Engineer: The target is the UPF0340 protein JCM21714_1520 from Bacillota.

Target sequence: MQLDQWAQDLREIVDEWISLEYLAKGDLFVVGCSTSEVAGERIGTAGSEEVAAIIFQELSRLKEQKEVNLCFQCCEHLNRAVVVEKQVMREHKFDQVSVMPVLKAGGAMAAYAYQHLNNAVVVEKIQADAGIDIGETMIGMQLKPVAVPLRFEKRYVGHARTSQARTRPKLIGGPRAVYPQ

Starting minibinder: SKDEEVKFLLRRLKRQIERLIERGNAEQRMFYKIVRKKVDDMLQARDEDDDETLRMTYITLSLNMRKFLKEQGDEELFEELMRDLMEWFRRN

In silico complex, binder last:
């Protein structure tokens, strides 16, 4: 496995996120990740854990430098429920669910995050301010409307295509709108 | 005290889980590492007097340990690991 190269791929993406002014302290940053897509093949339990570990480590730099809250999407087998820290659940009043992500249900990335985040819990849904999708895991359902795609220089982590998104407020009103005076 | 009793039970469970991590296959090790983390979360919740976190973490852990061990064909191991802790939560 090319763990060092894949870590470097993500490091460049994280460096670009850090350089941008889209992220503020306390923002929710959703992560969707398929470790098998990163590897481009089936890699077994131990390999999946190793890939998840390097991804978690690199994304932790984003948390440390921008003070965002990382939120990890589970696979569809768990209805794409989201792994968050307990504090995040409480502050946002998200609804906790009693699932525990494991490799066969939740995916390796979510299972790793559940083990390594501080007081990790699983919530039904979030409204994230920004996010990264590593391997086309469909994070859109977790993003607060309106999601705005970003074009990054680095487009892949290993074999996995990535996409980045920020969000902006909805445009409400128009030339014919009438507001109370 | 009740606090000292549950912490003793949690530490004993943690030691049993650590032995299972050492002897397990890759799937079992990954699951049991998560269990170990949740036991540590419960110990921290008790130290912080956070009863809500303690109880919710216990419920989540208990449900998922039963499911996993049933799928492994080892419901007897579930009872061995969890019996005393389940009794403590029933009483308290």
């Amino acid at each position: 496995m090319q763990l060092d190269q894949w870590a470097q791929d993500l490091r460049e993406i994280v460096d670009e996120w850090i350089s941008l002014e889209y992220l503020a302290k306390g923002d929710l940053f959703v992560v969707g990740c398929s470790t098998s897509e990163v590897a481009g093949e089936r890699i077994g339990t131990a390999g999946s854990e190793e890939v998840a570990a390097i991804i978690f480590q690199e994304l932790s730099r984003l948390k440390e430098q921008k003070e965002v809250n990382l939120c990890f999407q589970c696979c569809e087998h768990l209805n794409r429920a989201v792994v968050v820290e307990k504090q995040v659940m409480r502050e946002h009043k998200f609804d906790q669910v009693s699932v525990m992500p494991v490799l066969k249900a939740g995916g390796a990335m979510a299972a790793y995050a559940y083990q390594h985040l501080n007081n990790a819990v699983v919530v039904e849904k979030i409204q994230a301010d920004a996010g990264i999708d590593i391997g086309e895991t469909m994070i859109g359902m977790q993003l607060k409307p309106v999601a705005v795609p970003l074009r990054f220089e680095k487009r892949y982590v290993g074999h996995a295509r990535t996409s980045q998104a920020r969000t902006r407020p909805k445009l409400i009103g128009g030339p014919r709108a009438v507001y109370p005076q | 005290s009740k606090d000292e009793e549950v912490k003793f039970l949690l530490r004993r469970l943690k030691r049993q889980i650590e032995r299972l991590i050492e002897r397990g296959n890759a799937e079992q090790r990954m699951f049991y590492k998560i269990v170990r983390k949740k036991v540590d979360d419960m110990l921290q919740a008790r130290d912080e007097d956070d009863d809500e976190t303690l109880r919710m973490t216990y419920i989540t852990l208990s449900l998922n340990m039963r499911k996993f061990l049933k799928e492994q064909g080892d419901e007897e191991l579930f009872e061995e690991l969890m019996r005393d802790l389940m009794e403590w939560f029933r009483r308290n």

Analyst: All structures and outcomes here are computed predictions, not measurements.

Engineer: Relative to the starting design, does changing the binder's glutamate 52 to lysine make binding tighter or looser?

Analyst: Looser, by prediction, so the starting design remains the incumbent. Glu52, on helix 3, forms a salt bridge with the target's Arg90, whereas lysine finds no steady partner. A positive charge is probably unwelcome beside that arginine.

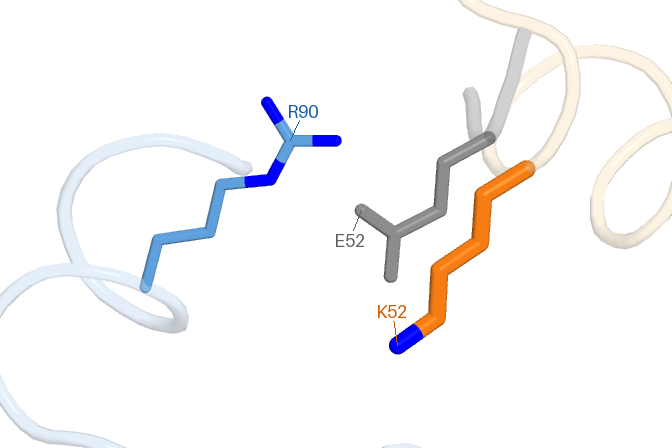
Glutamate 52 to lysine near target Arg90, with the old side chain gray, the new one orange and the target blue. These views use one predicted model apiece and draw its polar contacts as dashes; the text goes by what most predictions agree on, which may be fewer bonds.

Engineer: Is a mutant with isoleucine 34 to alanine and lysine 37 to aspartate a stronger binder?

Analyst: No, it is predicted to be far weaker, with no reliable placement on the target. In the incumbent's helix 2, Ile34 nestles against target Met100, Ala111, Tyr114 and Gln115, and Lys37 rests on Gln115. Lost hydrophobic bulk, reversed charge or both could be responsible.

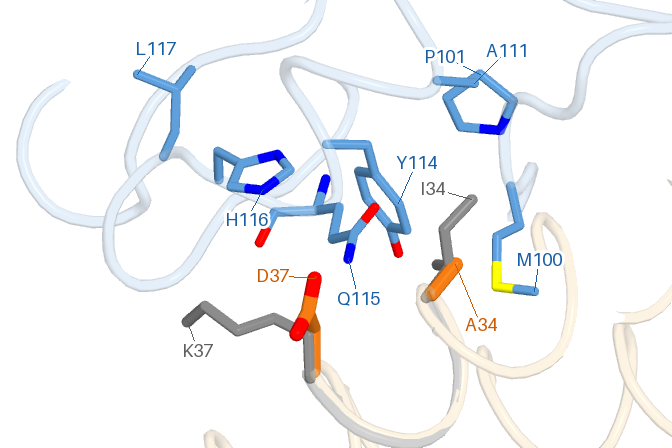
Isoleucine 34 to alanine and lysine 37 to aspartate, overlaid on the earlier pose near target Met100, Tyr114 and Gln115.

Engineer: Does lysine 37 to arginine tend to improve or spoil binding?

Analyst: It improves predicted binding, and this mutant becomes the incumbent. Arginine keeps the packing against target Gln115 and adds hydrogen bonds to the backbone of Gln115 and Leu117. Its broad guanidinium group probably reaches carbonyls that lysine misses.

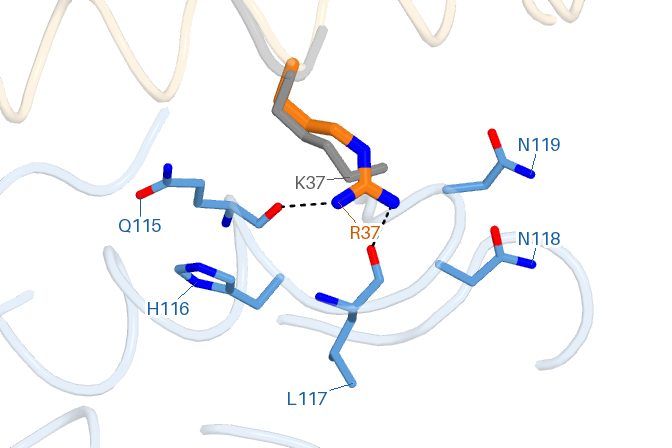
Lysine 37 to arginine beside target Gln115, His116 and Leu117.

Engineer: With methionine 30 to tryptophan, is binding tighter or looser than the incumbent's?

Analyst: Tighter, as modelled, so Trp30 is carried forward. Methionine at this helix 2 position touches only the target's Thr45. Tryptophan also lies against target Ser48, Glu49, Leu103, Ala108, Ala111 and Tyr112, and hydrogen-bonds to Gln115. The large indole appears to fill a hollow that methionine leaves mostly empty.

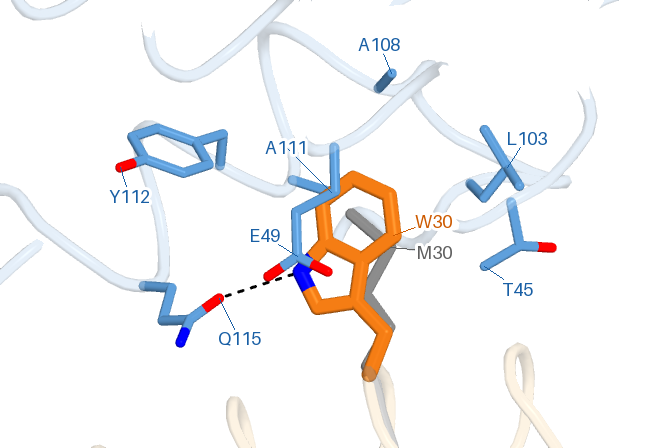
Methionine 30 to tryptophan among target Thr45, Leu103, Ala111, Tyr112 and Gln115.

Engineer: Does asparagine 64 to methionine give a stronger binder?

Analyst: No, a far weaker one is predicted. Asn64, on helix 3, hydrogen-bonds to the backbone of target Ser98 and leans on Met100. Methionine cannot donate that bond, which may matter, but the mutant's position is too uncertain to interpret.

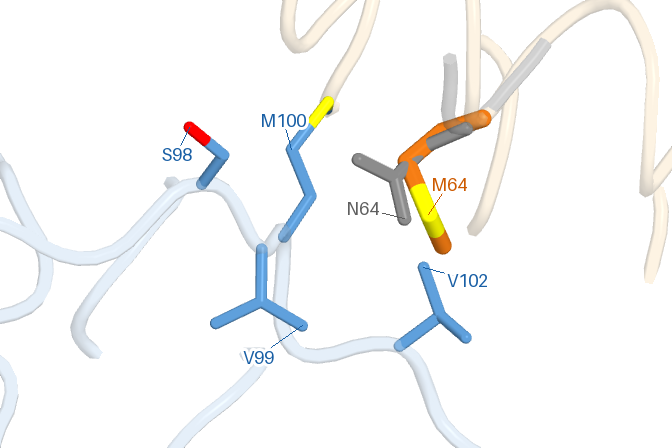
Asparagine 64 to methionine near target Ser98, Val99 and Met100.

Engineer: Does pairing arginine 37 to threonine with asparagine 64 to methionine improve or spoil binding?

Analyst: It spoils predicted binding. The short threonine loses the backbone bonds to target Gln115 and Leu117 and only grazes Gln115. The binder's Met64 still meets target Met100 but lacks the bond to Ser98. The contacts don't explain why this pair suffers less than Met64 alone.

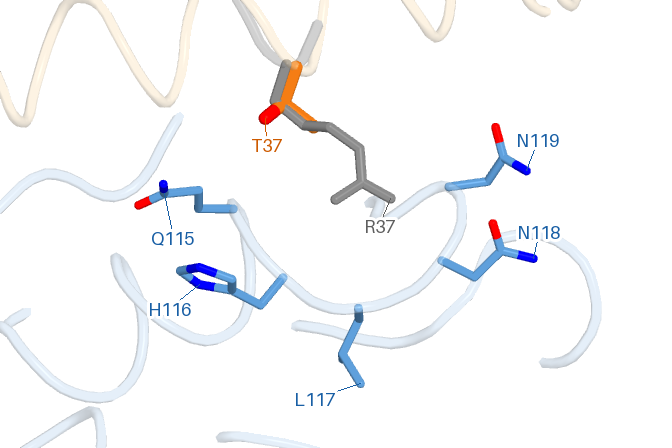
Arginine 37 to threonine beside target Gln115 and Leu117.

Engineer: Is the mutant with tryptophan 30 to arginine and isoleucine 34 to tyrosine tighter or looser?

Analyst: Far looser in the prediction, which yields no trustworthy arrangement of the complex. Arginine would bring charge into the largely nonpolar hollow, and tyrosine may crowd the target's Met100 and Tyr114. Neither change can be blamed alone.

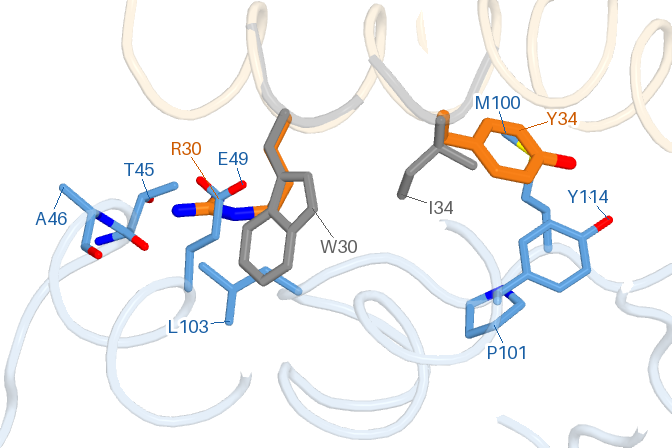
Tryptophan 30 to arginine and isoleucine 34 to tyrosine, overlaid on the earlier pose near target Thr45, Met100, Leu103 and Tyr114.

Engineer: Is the lysine 38 to methionine mutant stronger than the incumbent?

Analyst: No, its computed binding is far weaker. Lys38, on helix 2, lies along target Tyr114 and hydrogen-bonds to the backbone of Ala120. Methionine offers only packing, against target Met100 and Tyr114, and the binder's Trp30 loses its bond to Gln115. The charged tip seems important.

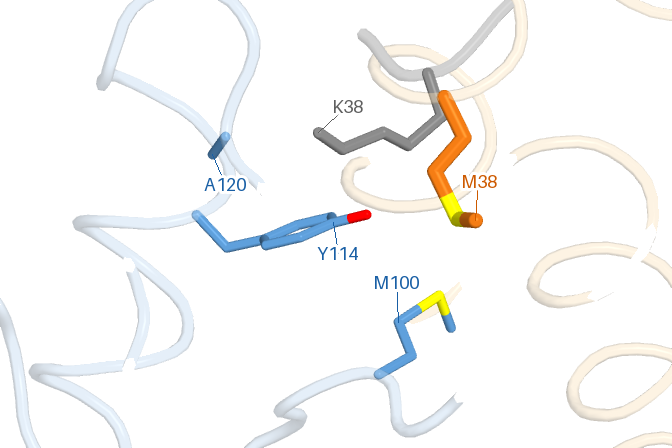
Lysine 38 to methionine near target Met100, Tyr114 and Ala120.

Engineer: Do arginine 37 to phenylalanine and asparagine 64 to methionine together help or harm binding?

Analyst: They are predicted to harm it greatly, leaving no dependable docking position. Neither new side chain can replace the incumbent's hydrogen bonds to the target backbone. Met64 is already very damaging alone, so phenylalanine's share is unclear.

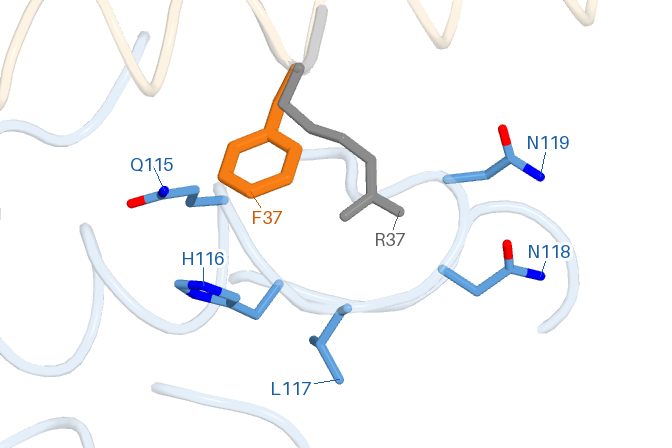
Arginine 37 to phenylalanine, overlaid on the earlier pose near target Gln115 and Leu117.

Engineer: Do threonine 53 to serine and leucine 69 to phenylalanine make binding tighter or looser?

Analyst: Tighter, by prediction, and both helix 3 changes join the incumbent. Serine keeps threonine's hydrogen bond to target Lys86 but gives up the packing there and the bond to Arg90. Position 69 has no consistent target contact before or after. The contacts don't account for the gain, and neither change can claim it.

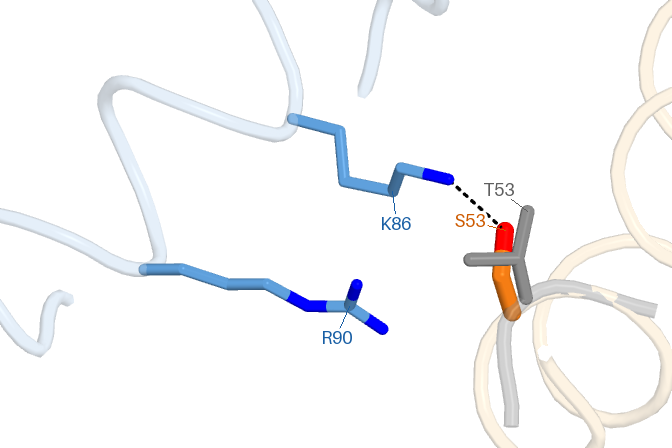
Threonine 53 to serine beside target Lys86 and Arg90.

Engineer: Does alanine 26 to glycine make a stronger binder?

Analyst: No, the modelled affinity is about equivalent, so alanine stays. Its methyl group on helix 2 rests against target Thr45, which glycine hardly reaches. That contact apparently contributes little.

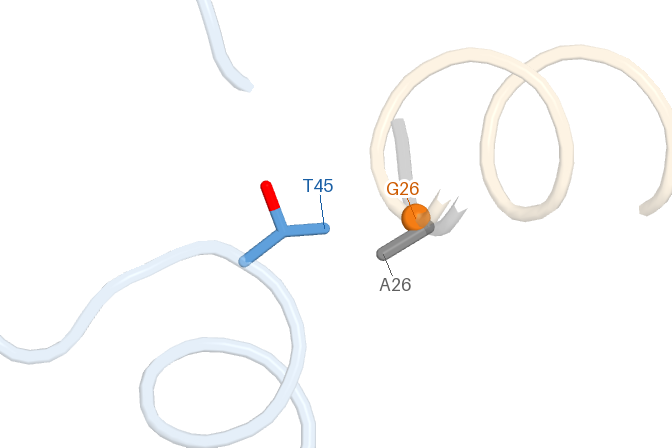
Alanine 26 to glycine beside target Thr45.

Engineer: Does lysine 38 to asparagine tend to improve or spoil binding?

Analyst: It is expected to spoil it badly. Asparagine hydrogen-bonds to target Tyr114 but loses lysine's packing there and the bond to Ala120. The binder's Trp30 and Ile34 also lose contacts with target Gln115. Polarity without length or charge seems insufficient.

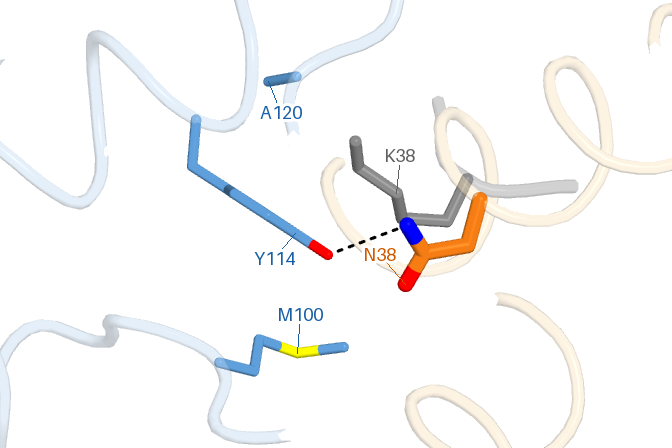
Lysine 38 to asparagine near target Met100, Tyr114 and Ala120.

Engineer: With lysine 38 to arginine and methionine 56 to phenylalanine, is binding tighter or looser?

Analyst: Neither; predicted affinity roughly matches the incumbent's, so neither change is kept. Arginine stays against target Tyr114 and bonds to its backbone instead of Ala120's. On helix 3, Phe56 extends methionine's contact with target Gln96 to Val97 and Ser98, while the binder's Lys33 loses its salt bridge to Glu49. A long cation may suffice at 38, though gains and losses could be cancelling.

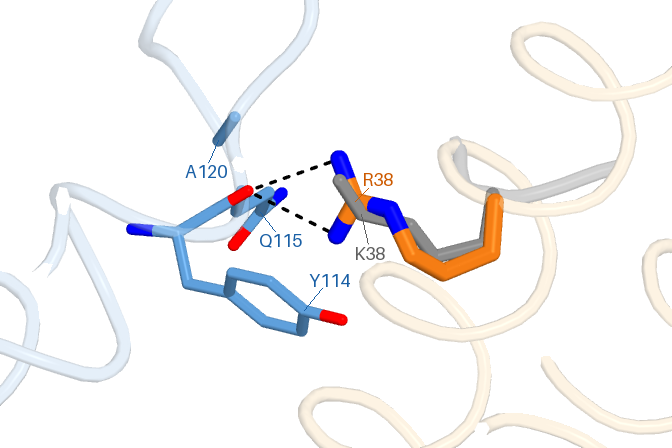
Lysine 38 to arginine near target Tyr114, Gln115 and Ala120.

Engineer: Is a mutant with isoleucine 34 to glutamine and serine 53 to tryptophan stronger?

Analyst: No, far weaker, as computed. Gln34 bonds to the backbone of target Pro101 and keeps Tyr114, but loses Met100 and Gln115. Trp53 trades a hydrogen bond to target Lys86 for packing against Lys86, Asn119 and Val121. The binder's Trp30 also sheds contacts. A polar group may suit position 34's nonpolar surroundings poorly, but either change could be responsible.

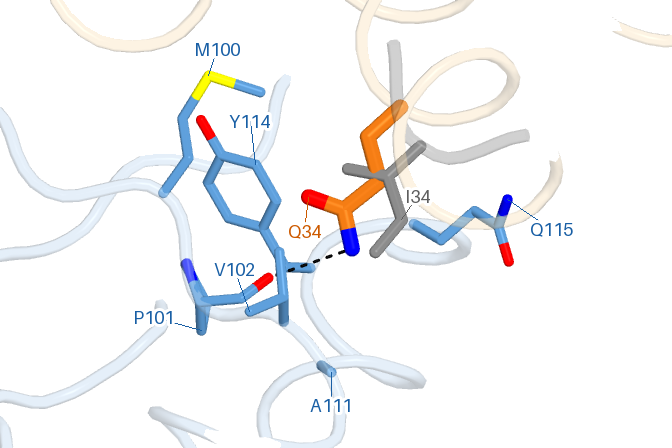
Isoleucine 34 to glutamine among target Met100, Pro101, Tyr114 and Gln115.

Engineer: Does aspartate 41 to leucine improve or spoil binding?

Analyst: It spoils predicted binding severely, and no convincing bound structure emerges. Asp41, on helix 2, only brushes the target's Asn119 and Ala120, so its contacts don't explain a loss this large.

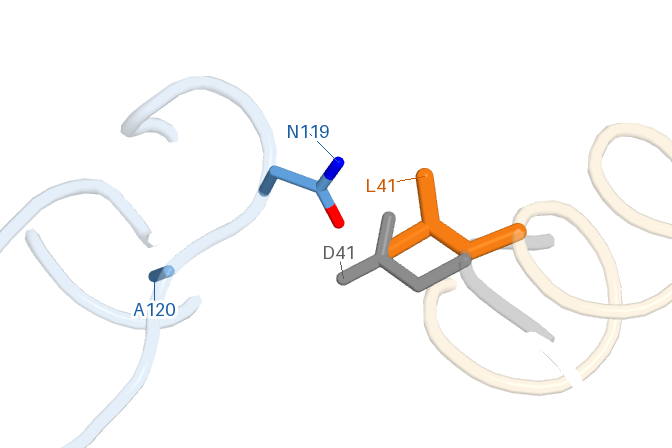
Aspartate 41 to leucine near target Asn119 and Ala120.

Engineer: Which design comes out best overall?

Analyst: The one carrying methionine 30 to tryptophan, lysine 37 to arginine, threonine 53 to serine and leucine 69 to phenylalanine. It is predicted to bind far better than the start, with a confidently modelled interface.

Final sequence: SKDEEVKFLLRRLKRQIERLIERGNAEQRWFYKIVRRKVDDMLQARDEDDDESLRMTYITLSLNMRKFFKEQGDEELFEELMRDLMEWFRRN

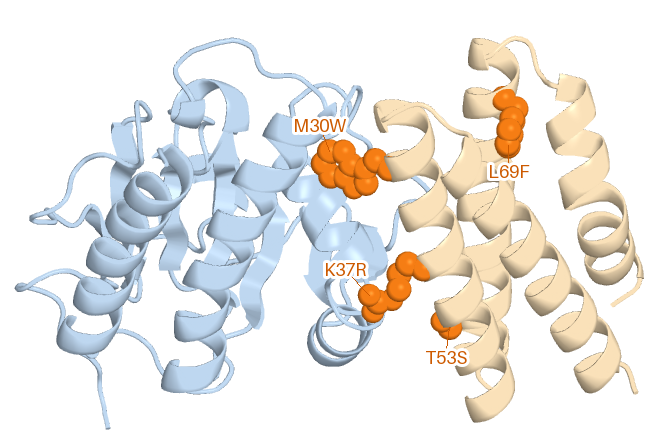
The final complex, with the target pale blue, the binder pale orange and the changed side chains as orange spheres.

Engineer: What does this target want from a binder?

Analyst: The predictions favor an interface built around helix 2. They prefer a large aromatic at 30, filling the hollow by target Leu103, Ala111 and Tyr112, and arginine at 37 to bond with the backbone of Gln115 and Leu117. Position 38 appears to need a long, positive side chain along target Tyr114. Hydrophobic isoleucine looks best at 34, although its replacements all come paired with other changes.

On helix 3, they favor an acid at 52 facing target Arg90, and asparagine at 64 beside target Met100. Ser53 and Phe69 are supported only as a pair.

They argue against reversing the charge at 52, removing it at 38, or placing methionine at 64 or leucine at 41. Sparse contact is no guarantee that a position is free to change: 26 tolerates glycine, yet leucine at 41 is very costly.